# Reading a Binding Site Through Substitutions: A Minibinder Against Methyltransferase-like Protein 5

The target is methyltransferase-like protein 5 from Sulfolobaceae; the sequence may be one domain of it.

Target sequence: MAQIVWHAYISGHISGKKVADLGCGTGVFCLAISLLNGYCTCIEIDLESLEVVRNLKYELGLEMDLINADATNFTGKFDTVIQNPPFGVVRRGIDLEFLKSAFNIANVIYSIHKSNTKSREIIANLAKENGFKAEVISERYKLKPYYPWHREKIYEYLVDIYFFSKLSR

The starting binder is an 82-residue minibinder.

Starting binder sequence: DEEEKIEKFFKIMAIIFRYFAKLIKKYKLSKEIIRVMFNALGIRPVPDNLEEVAEDFEEAAKEFEEGSPEFKEEFKKAIEGE

Predicted starting complex, target first:
């Protein structure tokens, strides 16, 4: 979370921007985005999760939009998407469905995916098919996420953080 | 300026970690929602003891608020991606 939000922030993709969090869960990215002066829309199909986000929005007086919808079939126009799609526990290929939805609504996308060679090829091909350049901005095992309590723990959970940008015609 | 951006980011991260601790303590979140939260942080596996997790988030918030020179230097190294 910190690394992806930092990269988007320093790249100018948050402040003053309309940002979508596809499958926002408990609103983690939208909280960060709103505090960084972004205009976040939280799209989530699970009402229990969205109720948590609603309470957070109220308690902090945050300006964010909450939408109960299927993020894999969502339409709209945004400057940026920041998302962490579910990993393999919901259904096969759901992370690619989230990515396809993101490609349809924004020209700048940050997305977290499970790290392996086949996934990188599949994601790169999907991006090319939709007119996007794909970059891995965080690598799995030589890269430690920055966390203050991360002393000597080795986290075995391997993810890639992707940056996608729409290619010019 | 990079130093100003780091200081602003630290204040925001402290706020975020305090609210993570609050979510765990106040709301009985499902394991799937907690797992999604931890995946966004890059932490796996998820600890079984949620009270310890909430305390760890509060500790993290304190470190970001203090923003010691040692902590800032570790952050700068981490964001350079090596």
């Amino acid at each position: 979370m910190a690394q992806i939000v930092w990269h988007a922030y320093i790249s100018g993709h948050i402040s003053g921007k309309k940002v979508a969090d596809l499958g926002c869960g408990t609103g983690v990215f939208c909280l960060a985005i709103s505090l960084l002066n972004g205009y976040c829309t939280c799209i989530e199909i699970d009402l229990e999760s969205l109720e948590v986000v609603r309470n957070l929005k109220y308690e902090l007086g945050l300006e964010m939009d909450l939408i109960n919808a299927d993020a894999t079939n969502f339409t709209g126009k945004f400057d940026t998407v920041i998302q962490n799609p579910p990993f393999g526990v919901v259904r096969r290929g759901i992370d690619l469905e989230f990515l396809k939805s993101a490609f349809n609504i924004a020209n700048v996308i940050y997305s977290i995916h499970k790290s392996n060679t086949k996934s990188r090829e599949i994601i790169a091909n999907l991006a090319k098919e939709n007119g996007f350049k794909a970059e891995v901005i965080s690598e799995r095992y030589k890269l430690k996420p920055y966390y203050p309590w991360h002393r000597e723990k080795i986290y075995e959970y391997l993810v890639d953080i992707y940056f996608f940008s729409k290619l010019s015609r | 300026d990079e130093e100003e951006k780091i200081e602003k980011f630290f204040k925001i991260m402290a706020i975020i970690f305090r609210y993570f601790a609050k979510l765990i303590k106040k709301y009985k979140l499902s394991k799937e929602i907690i797992r999604v939260m931890f995946n966004a942080l890059g932490i796996r596996p998820v600890p079984d003891n949620l009270e310890e997790v909430a305390e760890d988030f509060e500790e993290a918030a304190k470190e970001f608020e203090e923003g010691s020179p040692e902590f800032k230097e570790e952050f700068k190294k981490a964001i350079e991606g090596e």

Structures and outcomes alike are computed; no experiment has tested any of these effects.

The target's site is largely greasy and aromatic. Ala2, Val5, Trp6 and Tyr9 line one helix, and Leu31, Ala32, Leu35 and Leu36 another. Tyr146, Tyr147, Pro148 and Trp149 form a loop region, while Glu59, Lys144 and Arg151 add charge. In the starting model, binder helix 1 lies along the two target helices, helix 2 reaches Met1, and helices 3 and 4 cover the Tyr146 to Trp149 stretch. Each candidate below is compared with the reference, the best design so far.

## Helix 3 beside Tyr146

What happens when the binder's helix 3 takes Phe64→Pro? The candidate ranks far worse, and the reference stands. Phe64 packs against target Tyr146; with Pro64 the model no longer places the binder reliably, so no new contact can be read. Proline probably hurts because it fits poorly inside a helix and gives up an aromatic surface.

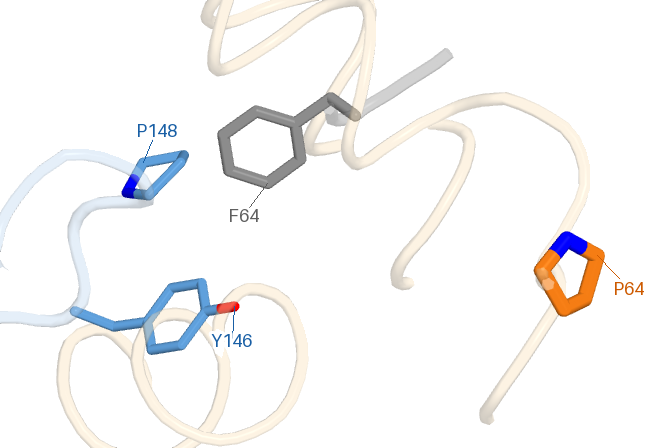
Close-up of Phe64→Pro laid onto the earlier design's pose, with the old side chain gray, the new one orange, and target residues Tyr146 and Pro148 blue. Here and below, any dashes link polar atoms that lie close in one sampled model; some don't hold up in repeat predictions, and the text doesn't count them.

## Helix 1 along the hydrophobic face

Can helix 1 accept Ile12→Arg + Phe20→Tyr + Leu23→Glu, together with Ile33→Ala on helix 2? Predicted affinity is far lower, so nothing is carried forward. In the reference, Ile12 packs on target Leu35 and Leu36, Phe20 on Val28, Leu23 on Val52, and Ile33 on Thr26 and Ser49. The variant has no dependable modelled position. Placing charge against greasy residues is a likely problem, but the four substitutions cannot be separated.

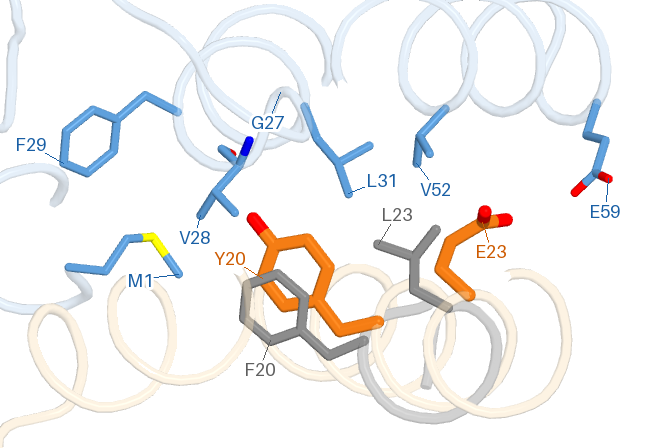
Close-up of Phe20→Tyr and Leu23→Glu laid onto the earlier design's pose, with target residues Val28, Leu31, Val52 and Glu59.

Would uncharged polar groups fare differently, as in Ile12→Gln + Leu23→Ser + Met37→His + Ala78→Gln? This candidate also underperforms in silico by a wide margin. Ile12 and Leu23 again lose their greasy side chains, Met37 on helix 2 only grazes target Thr26 to begin with, and Ala78 on helix 4 sits against Tyr146. The prediction gives no trustworthy placement for the replacements. Lost hydrophobic packing is a plausible shared cause.

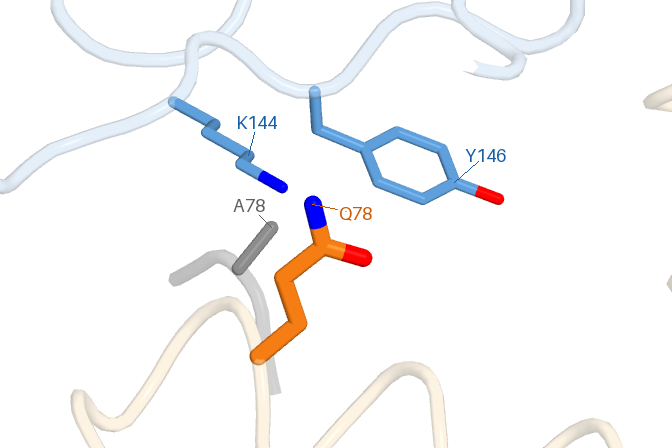
Close-up of Ala78→Gln laid onto the earlier design's pose, with target residues Lys144 and Tyr146.

What does Lys8→Pro do near the start of helix 1? It is predicted to bind better, and Pro8 enters the reference. Lys8 makes only glancing contact with target Tyr9 and Asn37; Pro8 keeps a faint touch on Tyr9. Elsewhere, the Lys5 side chain gains a hydrogen bond to the backbone of Ile10, and Phe9 reaches Leu36, while Phe75 loses Trp6. Position 8's own contacts do not explain the gain.

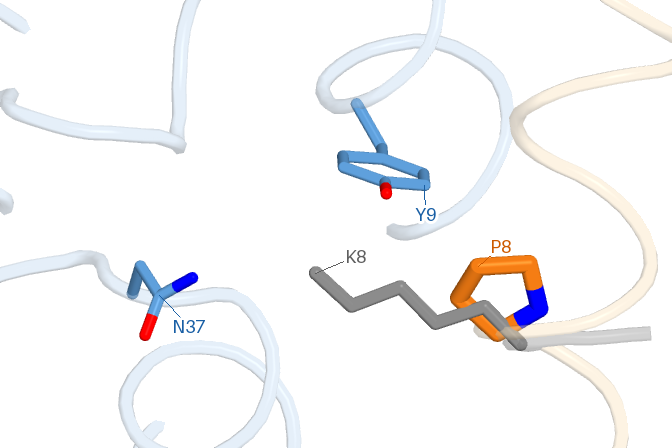
Close-up of Lys8→Pro, with target residues Tyr9 and Asn37.

## The end of helix 2 and helix 4

Does more bulk help in Ala40→Ser + Gly42→Ile + Ile79→Phe + Glu80→Leu? The candidate ranks worse, and the reference is unchanged. Ser40 still packs on target Val28, and Phe79 keeps Ala2, Gln3 and Trp6. Ile42 gains Ile112, and Leu80 now packs on Trp6, which Glu80 merely brushes. Against these gains, Leu23 loses Val52. Added greasy contact is evidently not enough, and the contacts do not single out a culprit.

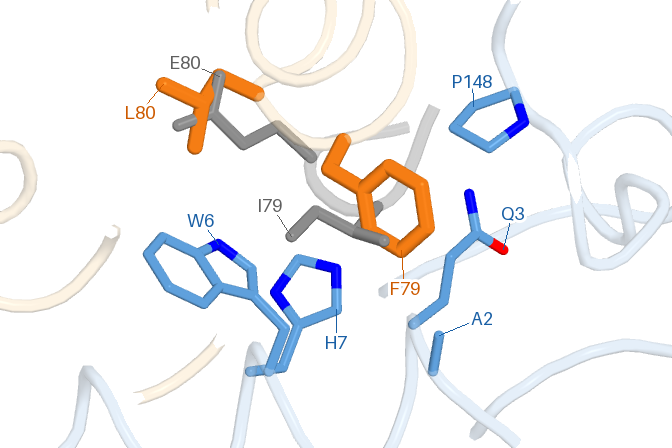
Close-up of Ile79→Phe and Glu80→Leu, with target residues Ala2, Gln3, Trp6, His7 and Pro148.

## Around target Trp6

How much does the ring at position 9 of helix 1 matter? With Phe9→Val alone, predicted affinity is lower, and Phe9 stays. Phe9 packs on target Ala2, Val5, Trp6 and Leu36, whereas Val9 retains only Trp6. The smaller, non-aromatic side chain probably fills this pocket less well. The Lys5 hydrogen bond to Ile10 also disappears.

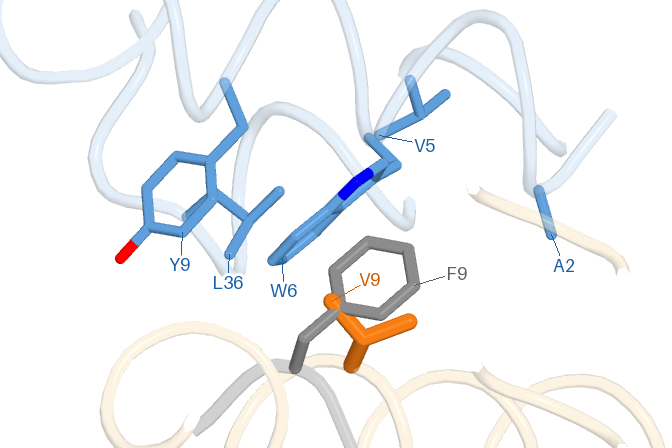
Close-up of Phe9→Val, with target residues Ala2, Val5, Trp6, Tyr9 and Leu36.

What follows from Lys5→Arg + Phe20→Trp + Leu23→His on helix 1, plus Glu74→Ala on helix 4? The combination underperforms in silico and is set aside. Arg5 still packs on target Trp6, Tyr9 and Ile10, but loses Lys5's hydrogen bonds to the backbone of Tyr9 and Ile10. Trp20 adds Thr26 to Val28, His23 scarcely meets Val52, and Ala74 gives up Tyr146. The binder also shifts, so the blame stays shared.

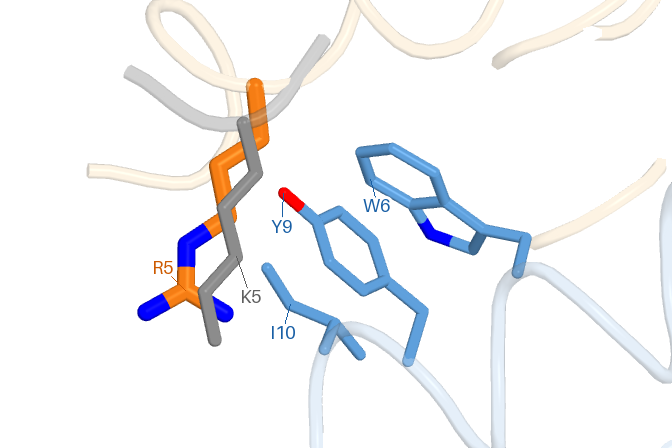
Close-up of Lys5→Arg, with target residues Trp6, Tyr9 and Ile10.

Can position 79 go without a side chain, in Val46→Asp + Ile79→Gly? This pair is predicted to bind worse, leaving the reference in place. Position 46, in the loop after helix 2, has no lasting target contact before or after. Ile79 packs on target Ala2, Gln3 and Trp6; Gly79 only skims Trp6, Ile10 and Tyr141. Losing that greasy side chain is the likelier cause, though the pair does not prove it.

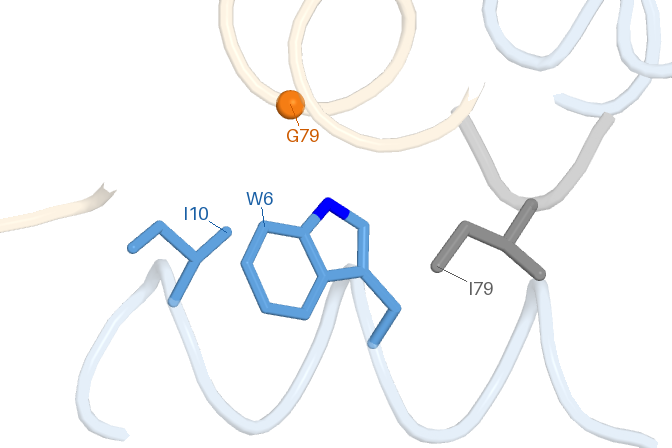
Close-up of Ile79→Gly with the old binder laid onto the new pose, with target residues Trp6 and Ile10.

What of Lys5→Pro + Ile16→Val + Ala60→Arg + Phe75→Tyr, spread over three helices? The candidate ranks worse and is not kept. Pro5 holds only target Trp6, without Lys5's hydrogen bonds; Val16 drops Ala32 but keeps Met1 and Leu31. Arg60 trades Pro148 and Trp149 for Tyr146, including a hydrogen bond to its backbone, and Tyr75 packs on Tyr146. The pose moves, and Leu23 loses Val52. New contacts do not offset the whole, but no single change can be blamed.

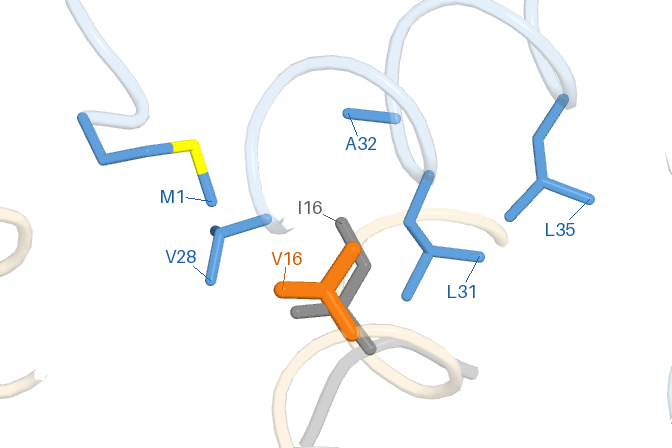
Close-up of Ile16→Val, with target residues Met1, Val28, Leu31, Ala32 and Leu35.

## The middle of helix 1

How does helix 1 respond to Ile12→Ala + Phe20→Tyr? The pair outperforms the reference in silico, so Ala12 and Tyr20 join Pro8. Ala12 still packs on target Leu35 and Leu36. Tyr20 keeps Val28 and adds hydrogen bonds to Thr26 and to the backbone of Thr26 and Val28. An aromatic ring with a hydroxyl plausibly suits this mixed spot, but the two substitutions share the credit.

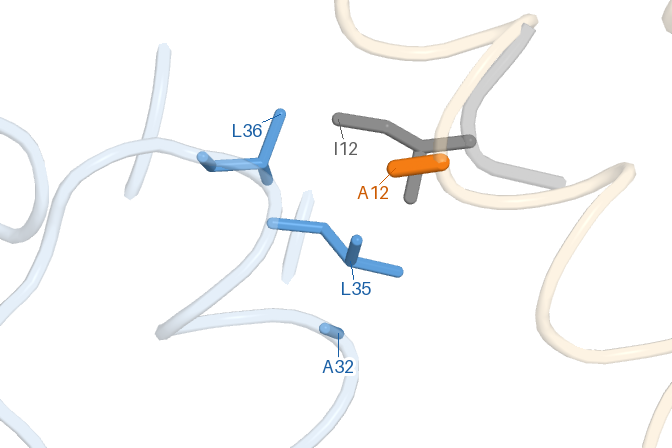
Close-up of Ile12→Ala, with target residues Ala32, Leu35 and Leu36.

## The loop after helix 2

What does added polarity do in Ile33→Gln + Gly42→Asp + Val46→Asp + Glu82→Gln? Predicted affinity is higher, and all four enter the reference. Gln33 gives up packing on target Glu48 and Ser49, while positions 46 and 82 offer no firm contact afterward. Asp42, where glycine touches nothing, forms a salt bridge with Lys144, hydrogen-bonds to the backbone of Val159, and packs on Leu158. Opposite charges make Asp42 a plausible contributor, but the pose shifts and the effect is not isolated.

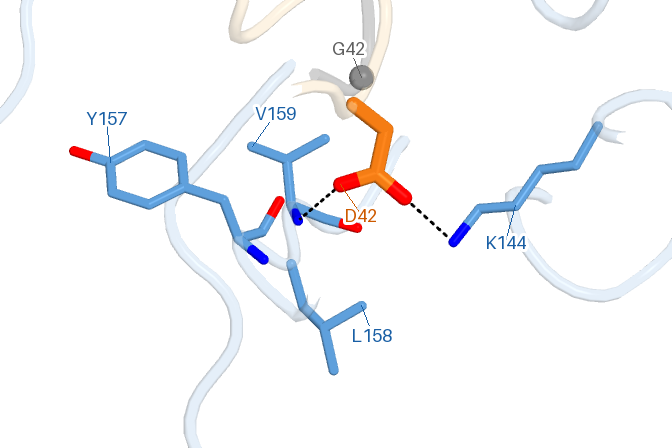
Close-up of Gly42→Asp with the old binder laid onto the new pose, with target residues Lys144, Tyr157, Leu158 and Val159.

Can the neighboring positions change too, through Ala40→Asn + Arg44→Val + Asp56→Tyr + Glu59→Arg? This candidate ranks far worse, and the reference holds. Asn40 gains target Val28 and a hydrogen bond to Asn84 but loses Ala40's backbone pairing with Met1. Val44 leaves Tyr157, Tyr56 loses Trp149 and the salt bridge to Arg151, and Arg59 leaves Pro148. Removing the negative charge opposite Arg151 probably costs something, within a shifted pose and a shared result.

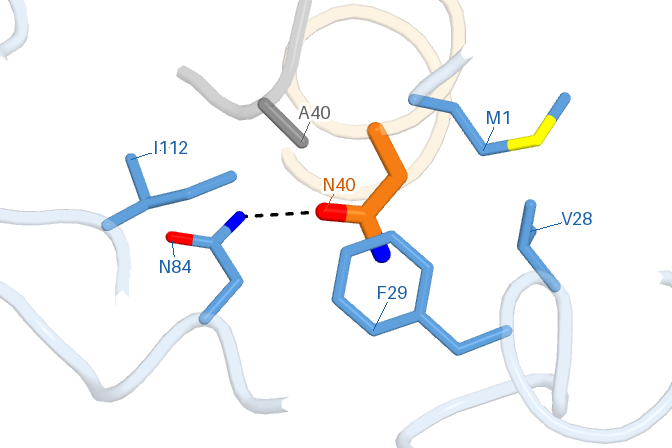
Close-up of Ala40→Asn, with target residues Met1, Val28, Phe29, Asn84 and Ile112.

## Helices 1 and 4 together

What becomes of the interface with Phe9→Arg + Ala60→Lys + Lys77→Ala + Ala78→Leu? Predicted affinity is far lower, and none is retained. Phe9 packs on target Ala2, Val5, Trp6 and Tyr9, Ala60 on Pro148, and Ala78 on Lys142, Leu143 and Tyr146, with a backbone pairing to Lys142. Lys77 makes only slight contact with Tyr146. All four replacements lack stable contacts in a moved pose. Charge in place of Phe9's ring is a likely part of the loss.

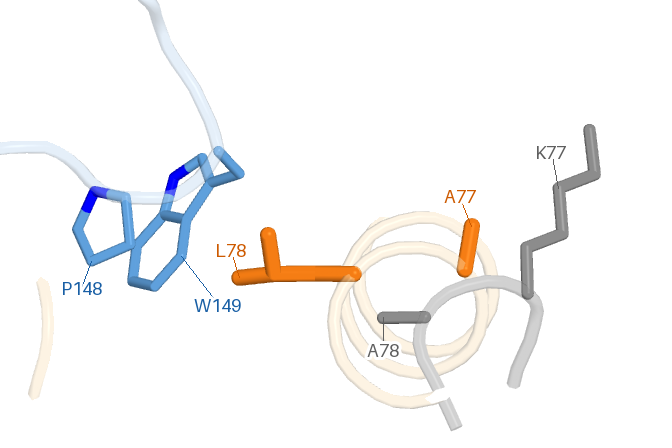
Close-up of Ala78→Leu and Lys77→Ala with the old binder laid onto the new pose, with target residues Pro148 and Trp149.

## Leu23 and Ala40

Does Leu23→His on its own suit helix 1? It is predicted to bind worse, so Leu23 remains. Leu23 packs on target Thr26; His23 instead hydrogen-bonds to Glu59. The binder shifts, and Tyr19 loses its hydrogen bond to the backbone of Thr26. One new polar contact apparently does not repay the lost greasy one.

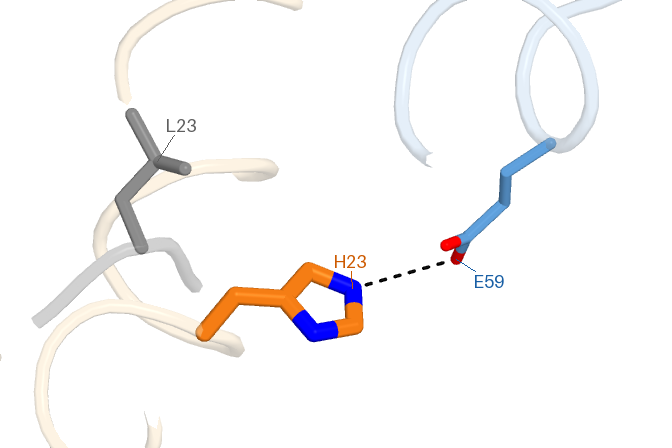
Close-up of Leu23→His with the old binder laid onto the new pose, with target residue Glu59.

And Ala40→Ile, alone on helix 2? The candidate ranks worse, and Ala40 stays. Ile40 preserves the backbone pairing with target Met1 and adds packing on Met1, Phe29 and Ile112. Yet Phe17 loses Tyr147, Tyr20 loses Met1, and Ile43 loses Trp149. The extra bulk may disturb these neighbors.

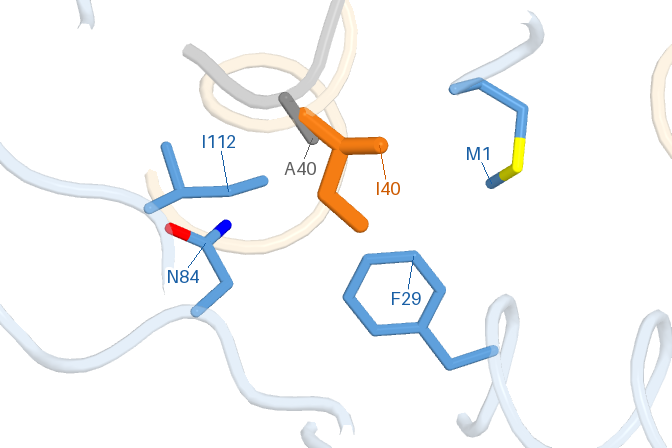
Close-up of Ala40→Ile, with target residues Met1, Phe29, Asn84 and Ile112.

The best design overall is therefore the reference carrying Pro8, Ala12, Tyr20, Gln33, Asp42, Asp46 and Gln82. It ranks far better than the start, with a confident predicted interface.

Final binder sequence: DEEEKIEPFFKAMAIIFRYYAKLIKKYKLSKEQIRVMFNALDIRPDPDNLEEVAEDFEEAAKEFEEGSPEFKEEFKKAIEGQ

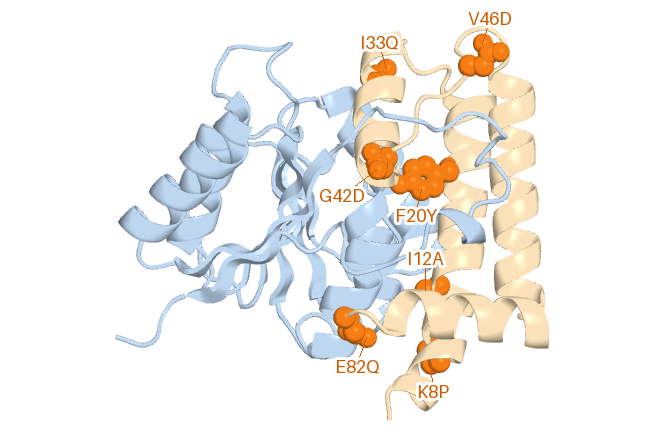
The whole final complex, with the target pale blue, the binder pale orange, and side chains that differ from the start shown as orange spheres.

## What this target wants from a binder

The predictions favor a greasy helix 1. Position 9 wants a large aromatic ring over target Ala2, Val5, Trp6 and Tyr9: valine alone is worse, and arginine appears in a far worse group. Position 23 wants leucine; histidine fails to match it even alone. Position 12 does well with small alanine, while arginine and glutamine occur only in losing groups. Tyrosine at 20 appears in both a losing and a winning group, so its value depends on its company or remains unproven.

Small residues look best at 40 and 78, where the backbone pairs with the target and every larger replacement tried ranks worse, though only isoleucine at 40 is tested alone. Ile79 is worth keeping, since both phenylalanine and glycine there belong to losing groups.

Charge seems useful where it meets its opposite: Asp42 near Lys144, Asp56 near Arg151, and Lys22 near Glu59, though none is isolated. Proline is best avoided at 64, yet it helps at 8 for reasons the contacts do not show. Above all, the predictions favor preserving packing that already works over adding new contacts that disturb it.